Scientist: An arginine juts from a helix of our target, with both an acidic and a basic side chain of the binder nearby. The target is the RGS domain of Xenopus laevis regulator of G-protein signaling 1, and the binder is a nanobody.

Target sequence: SLEKLLVSEEGQAVFRAFLKSEFSEENIEFWLACEDYKATNDSEELRCKANVIYQEFIQPNANKQINIDFSTRNSVTKDLLEPTKATFNGAQKMIFILMERDSYPRFLKSEIFFRLA

Starting nanobody: EVQLVESGGGVVQPGRSLRLSCAASGFKIRFAVMHWVRQAPGKGLEWIGNIDVLRITDYNPSLKSLVTISRDDSTNTLYLQMNSLRAEDTAIYYCARESLIRLGGSPSFDSWGKGTLVTVSS

A model of the two together, with the target as the first chain:
């Protein structure tokens, strides 16, 4: 399962390589950034990471903009004023489902999977 | 504990070739994107290139014709082959592991070696 694959750094690295070959590595990069964000305990560090994640993946014209719906994007934008550990949960779940439904089935049939998994 | 140890530096004459090694421990190099970076005396860091999980390499355009990056998964070792060395190649050479957590437009590194000094002198 995608959940099991993403438990280990090795699984994360292999799946990222696959997504990069499909020009969609922003999805796993965002997901991993959210995991690191949720593990952050210092409130000032949390605020800093939230702004960086927003700038890299969420804001209009972000370099690695993820494909999330407008309401989710607006919710994240609003929550940046006082970010919590939950700020990106909706977006992260949306991106996980996208990877699970779209990219993961192709990964399981890919040369990368057979060579490295 | 993740460790990266460079070796193979030393004094070498212009025009010669040199191969640097980076021994990795605490992780399997085959599952990492690995980079070489150098710092000439009095200068900032200069990116040389990388090798990814699929062994696909990417290089600094100014150095591309002079360098080759490879790795040996069985010995967990990263290599930098440098050819036609010039005085301006004098630098401390570092290997680095790319972080899976990417924030910002550039790769970030979560582990570095201490570096190996290469001095190119006539």
């Amino acid at each position: 399962s995608l959940e099991k694959l993403l438990v280990s750094e090795e699984g994360q690295a292999v799946f990222r390589a696959f997504l990069k070959s499909e020009f969609s590595e922003e999805n796993i990069e965002f997901w991993l950034a959210c995991e690191d964000y949720k593990a952050t305990n210092d409130s000032e560090e949390l605020r800093c990471k939230a702004n960086v994640i927003y700038q890299e993946f969420i804001q209009p014209n972000a370099n690695k903009q993820i494909n999330i719906d407008f309401s989710t994007r607006n919710s994240v934008t609003k929550d940046l004023l006082e970010p919590t550990k939950a700020t990106f949960n909706g977006a992260q779940k949306m991106i996980f489902i996208l990877m699970e439904r779209d990219s993961y089935p192709r990964f399981l049939k890919s040369e990368i999977f057979f060579r490295l998994a | 504990e993740v460790q990266l140890v460079e070796s193979g530096g030393g004094v070498v004459q212009p025009g010669r070739s040199l191969r640097l090694s980076c021994a990795a421990s605490g992780f399997k190099i085959r599952f990492a994107v690995m980079h070489w970076v150098r710092q000439a005396p009095g200068k900032g860091l200069e990116w040389i290139g990388n090798i990814d999980v699929l062994r696909i390499t990417d290089y600094n355009p100014s150095l591309k014709s002079l360098v080759t990056i490879s790795r040996d998964d069985s010995t967990n070792t990263l290599y930098l082959q440098m050819n036609s060395l010039r005085a301006e190649d004098t630098a401390i050479y570092y290997c680095a592991r790319e972080s899976l957590i990417r924030l910002g437009g550039s790769p970030s590194f979560d582990s570095w070696g201490k570096g190996t000094l290469v001095t190119v002198s006539s």

Numbering runs sequentially along each chain, not by an antibody scheme. How should I read the outcomes?

Colleague: Every structure and every effect on binding here is computed, not measured. Each trial mutates the working design, the best nanobody so far, and is compared with it.

Scientist: Is I101H, in CDR3, likely to hurt the interaction?

Colleague: Yes, it is predicted to hurt. Ile101 rests against the target's Asp36, while the histidine variant has no reliable pose. A polar ring may fit less well than a branched hydrocarbon.

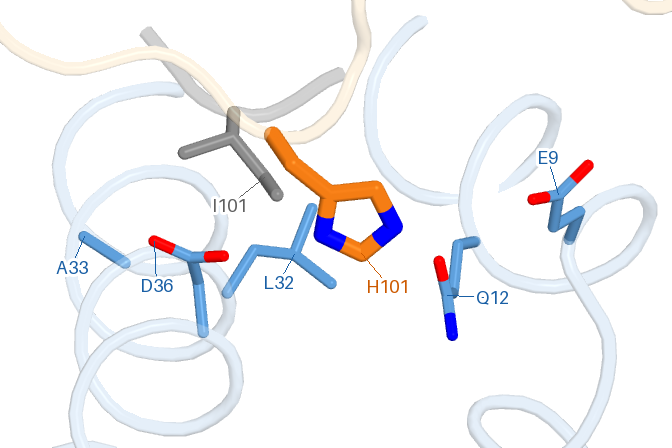
I101H near target Glu9, Gln12, Leu32, Ala33 and Asp36, with the old side chain gray, the new one orange and target residues blue. Each close-up shows one of several predicted models, with close polar atoms joined by dashes; the text counts only contacts that most of the models share.

Scientist: True or false: S106G/S108I would boost affinity.

Colleague: False; predicted affinity goes down. Neither CDR3 serine has a steady partner on the target, and the mutant cannot be placed confidently, so contacts don't explain the loss.

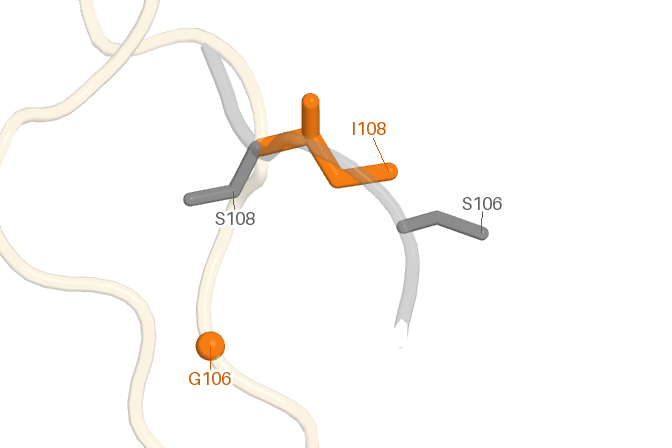
S106G/S108I, with the old binder laid onto the new pose and no target residue close enough to draw.

Scientist: Is F31A likely to strengthen binding?

Colleague: No, it is expected to weaken it. Phe31 in CDR1 lies against the target's Glu10 and Val14. The mutant's pose is uncertain, but a methyl group presumably cannot cover the same surface as a ring.

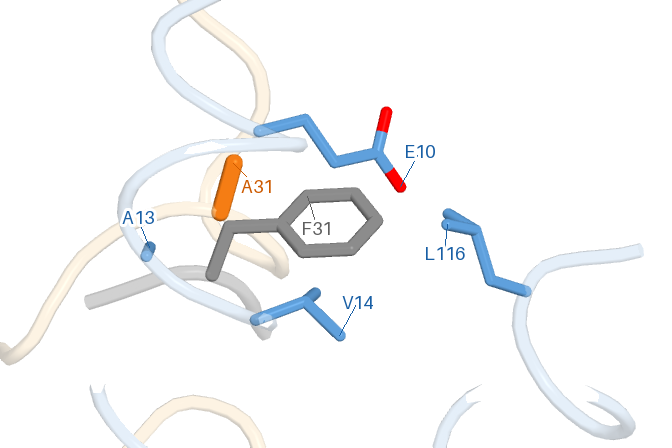
F31A with target Glu10, Ala13, Val14 and Leu116.

Scientist: Would K28T harm the interaction?

Colleague: Yes, the prediction is weaker binding. Lys28 in CDR1 only grazes the target's Glu10, and the threonine variant has no dependable placement. A long, positive side chain may be useful near that acid even without close contact.

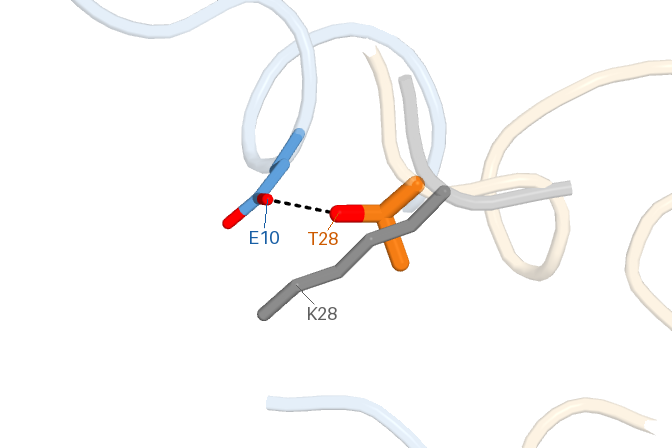
K28T with target Glu10.

Scientist: True or false: F31M/L100K would raise affinity.

Colleague: False; computed affinity falls. The pair replaces both the Phe31 ring and CDR3's Leu100, which sits against the target's Glu9 and Ala13. No clear pose emerges, and this trial cannot divide the blame.

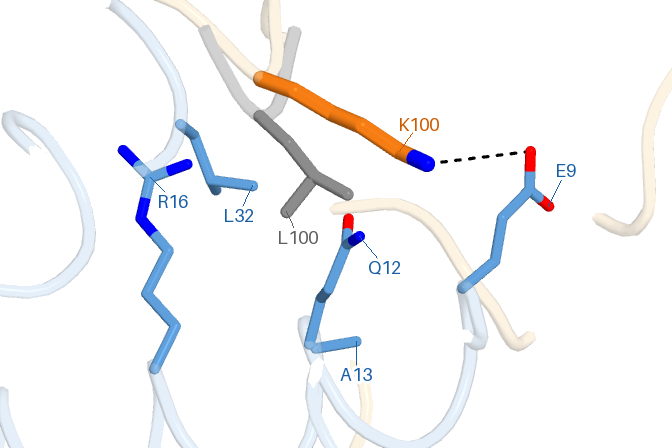
L100K with target Glu9, Gln12, Ala13, Arg16 and Leu32.

Scientist: Is V53F likely to tighten binding?

Colleague: No, it is predicted to loosen it. Val53 in CDR2 brushes the target's Ala13, Ala17 and Leu116. That patch is nonpolar, but a rigid ring may be too bulky there. The mutant's placement is too uncertain to check.

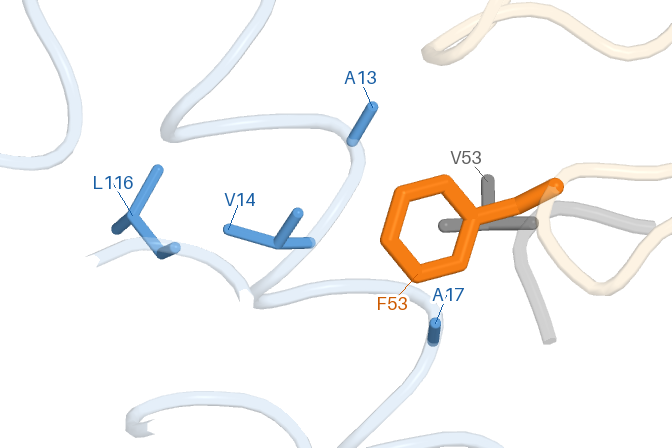
V53F with target Ala13, Val14, Ala17 and Leu116.

Scientist: Could you tell me whether R102K is likely to hurt?

Colleague: No, modelled binding stays about the same. Arg102 in CDR3 forms a salt bridge with the target's Glu29, close to its like-charged Arg16 and Lys64. Lysine loses the bridge but packs against Glu29 and Arg16 and no longer crowds Lys64, while binder Leu54 gains contact with target Leu116. These changes may offset one another. Arg102 stays.

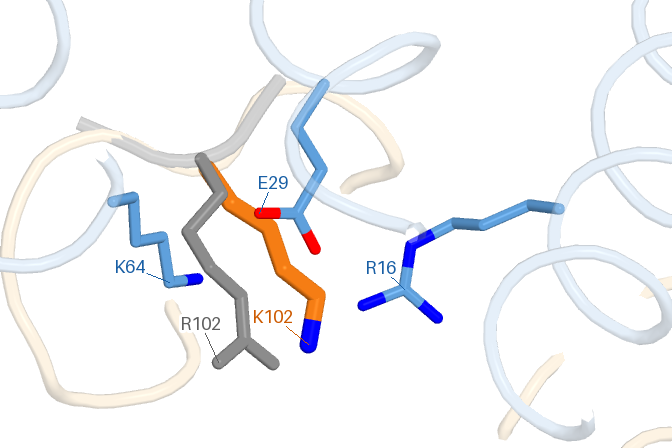
R102K with target Arg16, Glu29 and Lys64.

Scientist: True or false: L100K alone would boost affinity.

Colleague: False; predicted affinity drops, even with Phe31 intact. Leucine's contacts with target Glu9 and Ala13 give way to an unresolved pose. Despite the nearby acid, this spot seems to prefer nonpolar packing to a charge that must shed water.

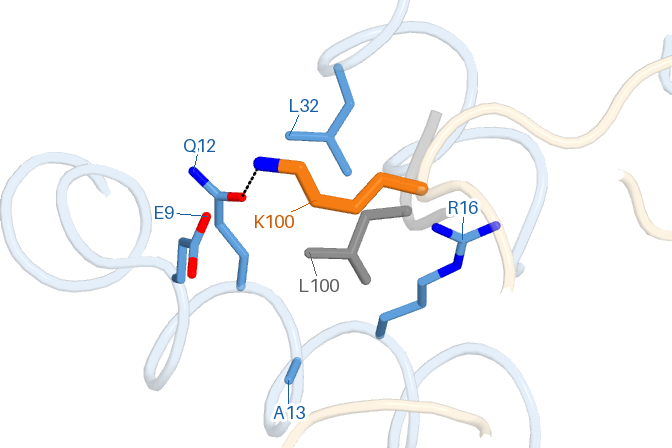
L100K with target Glu9, Gln12, Ala13, Arg16 and Leu32.

Scientist: Is F31Y likely to strengthen binding?

Colleague: Yes, that is the prediction. Tyrosine keeps the ring against target Glu10 and Val14 and adds a hydrogen bond to the target's backbone at Leu116. The hydroxyl plausibly supplies an extra anchor in this setting. F31Y enters the working design.

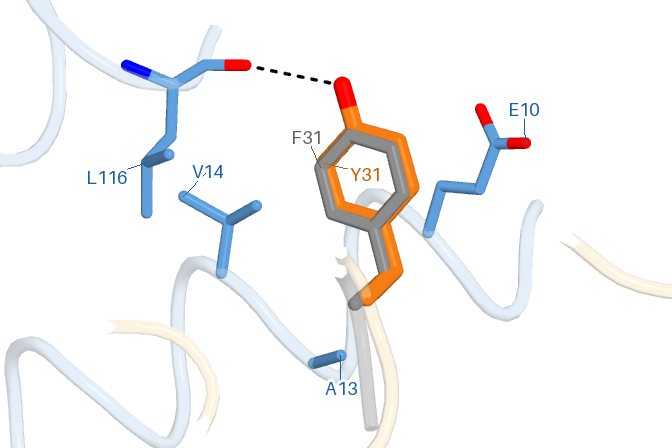
F31Y with target Glu10, Ala13, Val14 and Leu116.

Scientist: Is E98Y/L103K likely to damage the interaction?

Colleague: Yes, predicted binding is far weaker. In the working design's CDR3, Glu98 just reaches target Arg16, and Leu103 leans on target Val52. The mutant has no trustworthy pose. Removing an acid near arginine and putting a charge against valine could each be costly.

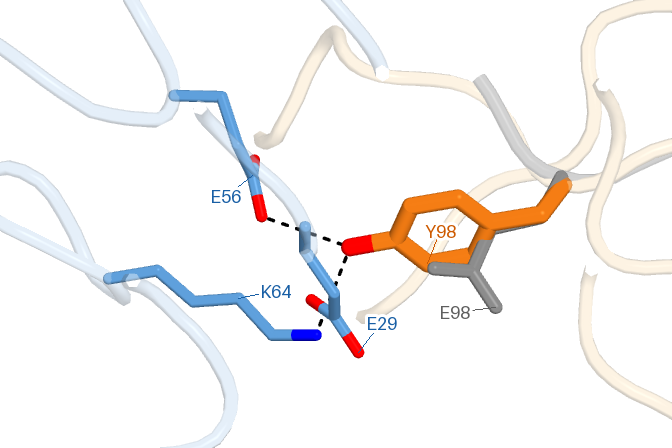
E98Y with target Glu29, Glu56 and Lys64, the old binder laid onto the new pose.

Scientist: True or false: R30M/Y31F would improve affinity.

Colleague: False; computed affinity declines. Arg30 in CDR1 skims target Arg115 and Leu116, whereas methionine skims only Leu116. Phe31 packs against target Glu10, Val14 and Leu116 but cannot make the hydrogen bond. Binder Leu103 gains target Lys49, and binder Leu100 loses target Glu9. Either mutation could be responsible.

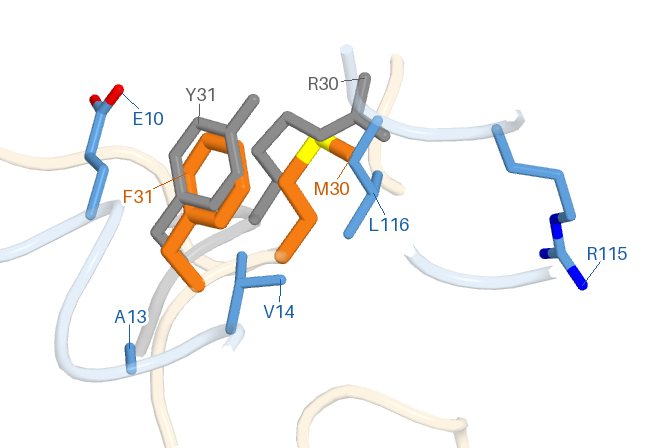
R30M/Y31F with target Glu10, Ala13, Val14, Arg115 and Leu116.

Scientist: Is R30A/L54S likely to strengthen binding?

Colleague: No, it is predicted to weaken it greatly. Arg30 lightly touches target Arg115 and Leu116, and CDR2's Leu54 sits on target Ile112. Shortening both may strip support from this edge of the site, though the mutant offers no firm pose to inspect.

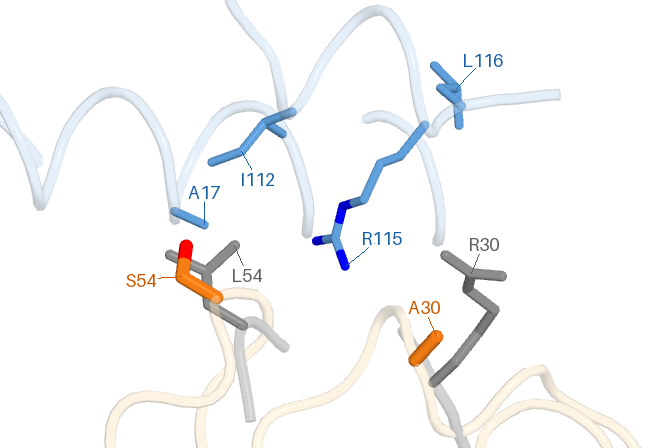
R30A/L54S with target Ala17, Ile112, Arg115 and Leu116.

Scientist: Would R30M by itself hurt?

Colleague: Yes, it is expected to, even with Tyr31 present. Methionine keeps the faint contact with target Leu116 but not Arg115. Binder Leu103 gains target Lys49, while the backbone of binder Gly105 loses a hydrogen bond to target Glu56. Arginine may help set the overall pose.

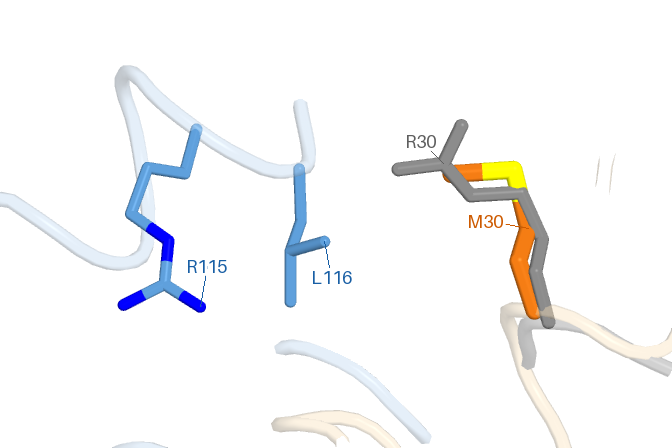
R30M with target Arg115 and Leu116.

Scientist: True or false: K28R/S106K would boost affinity.

Colleague: True, predicted affinity goes up. Arg28 turns lysine's glancing contact with target Glu10 into a salt bridge, perhaps because its broad guanidinium group pairs well with a carboxylate. Lys106, like the serine, has no steady target partner. The contacts point toward Arg28, but neither mutation is isolated. Both join the working design.

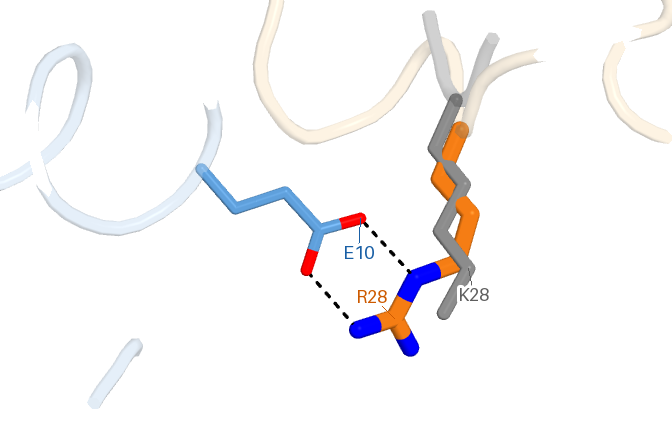
K28R with target Glu10.

Scientist: Is L54V likely to tighten binding?

Colleague: No, it is predicted to be about neutral. Valine keeps leucine's contact with target Ile112, so a smaller hydrocarbon seems sufficient. Binder Asp52 gains a salt bridge to target Lys20, and binder Val53 settles against target Ala17, without a net benefit. The working design is unchanged.

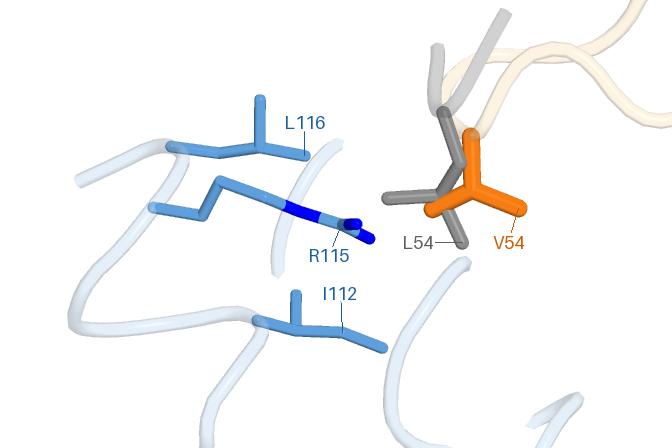
L54V with target Ile112, Arg115 and Leu116.

Scientist: Is V33E/G104K likely to harm the interaction?

Colleague: Yes, modelled binding weakens. Val33 in CDR1 has no steady contact, while glutamate bridges to target Arg16 and Lys20. Gly104 in CDR3 grazes target Glu56, while lysine lies on target Val52. Binder Val53 and Leu54 also gain target Ala17. These added contacts don't explain the loss; the cost of partly burying new charges might.

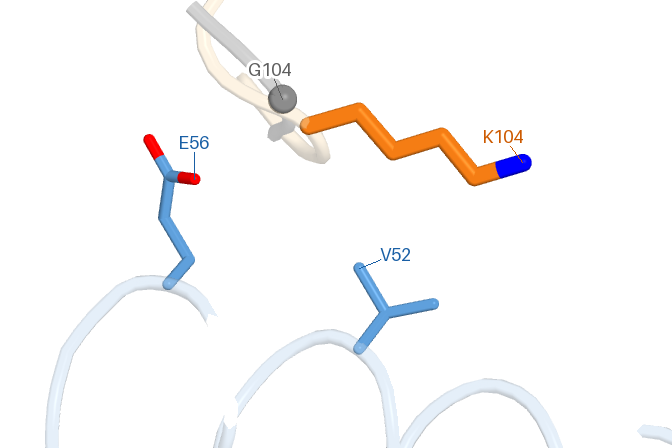
G104K with target Val52 and Glu56.

Scientist: True or false: V53L/L54V would raise affinity.

Colleague: True, computed affinity rises, and both enter the working design. Where Val53 hardly reaches target Leu116, leucine nestles against Ala13, Val14 and Leu116. Binder position 54 shifts from target Ile112 to Arg115. Binder Arg30 and Arg102 gain packing with target Leu116 and Lys64 respectively, while binder Leu100 loses target Glu9.

Since L54V alone is neutral, V53L probably drives the gain, though the two may cooperate. Leucine reaches farther than valine and may adapt to the patch better than a flat phenylalanine ring.

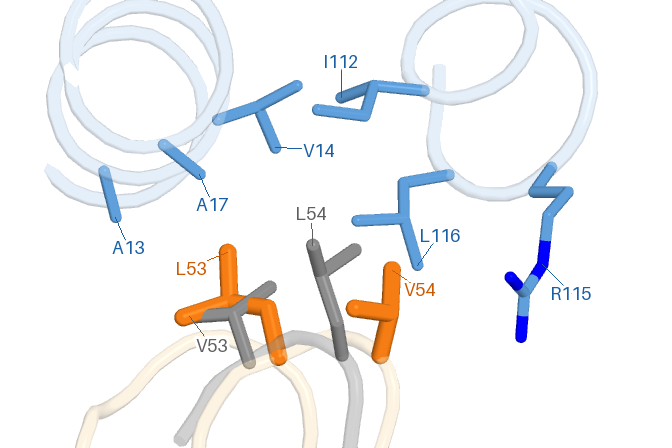
V53L/L54V with target Ala13, Val14, Ala17, Ile112, Arg115 and Leu116.

Scientist: Is Y31F/V54L likely to strengthen binding?

Colleague: No, predicted binding stays about level. Phe31 keeps target Glu10 and Val14 but loses the packing and hydrogen bond at Leu116. Leu54 touches target Leu116 as well as Arg115, and binder Leu103 gains target Ile53. Binder Arg30 loses its hydrogen bond to the target's Arg115 backbone and its packing with Leu116, and binder Leu100 loses target Gln12. The new packing may compensate, so tyrosine's hydroxyl seems dispensable in this combination. The working design keeps Tyr31 and Val54.

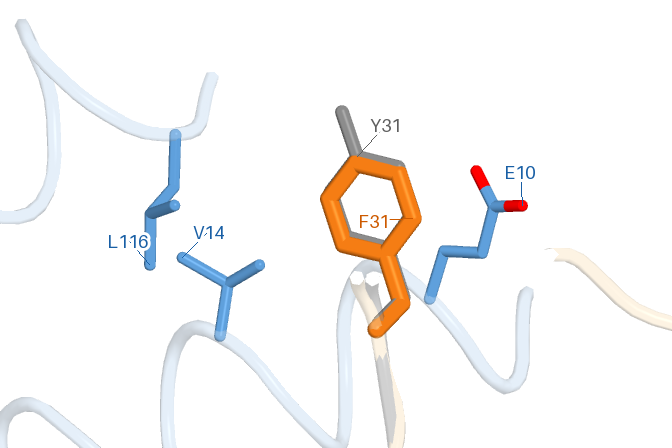
Y31F with target Glu10, Val14 and Leu116.

Scientist: Would R28S/G105L hurt the interaction?

Colleague: Yes, it is predicted to. Ser28 gives up the salt bridge to target Glu10. In CDR3, Gly105 brushes target Glu56, whereas leucine rests on target Asn63. Binder Ile101 trades target Asp36 for Leu32 and Ala33, and binder Leu100 also gains Leu32. Binder Arg30 and Arg102 lose their packing with target Leu116 and Lys64. The lost bridge, the rearranged loop contacts or both could be responsible.

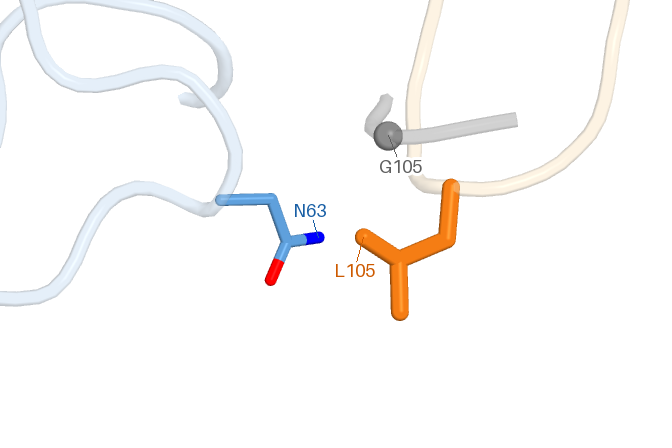
G105L with target Asn63, the old binder laid onto the new pose.

Scientist: Which design comes out best overall?

Colleague: The one carrying K28R/F31Y/V53L/L54V/S106K. Its predicted binding is far better than the starting nanobody's, and its interface is modelled with moderate confidence.

Final sequence: EVQLVESGGGVVQPGRSLRLSCAASGFRIRYAVMHWVRQAPGKGLEWIGNIDLVRITDYNPSLKSLVTISRDDSTNTLYLQMNSLRAEDTAIYYCARESLIRLGGKPSFDSWGKGTLVTVSS

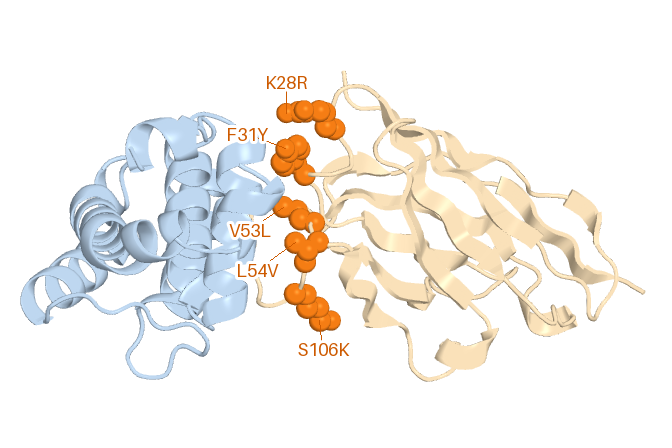
The final complex, with the target pale blue, the binder pale orange and side chains that differ from the start as orange spheres.

Scientist: What does this target want from a binder?

Colleague: The predictions favor covering the target's nonpolar Ala13, Val14 and Leu116 patch with leucine at binder position 53 and an aromatic ring at 31, where tyrosine can add a hydrogen bond. Valine or leucine serves at 54. Around that patch, they favor arginine at 28, paired with target Glu10, and at 30, reaching the target's backbone at Arg115.

In CDR3, they favor keeping the aliphatic Leu100 against target Gln12 and Ala13, Ile101 against target Asp36 and, less certainly, Leu103 against target Val52. Binder Arg97, Glu98 and Arg102 form modelled salt bridges with target Glu9, Arg16 and Glu29 respectively, although lysine does about as well at 102 and the other two are never changed alone.

The predictions argue against alanine at 31, phenylalanine at 53, lysine at 100, histidine at 101 and giving up the positive side chains at 28 or 30. They also caution against adding charges merely to collect salt bridges, since a design can gain contacts and still lose predicted affinity.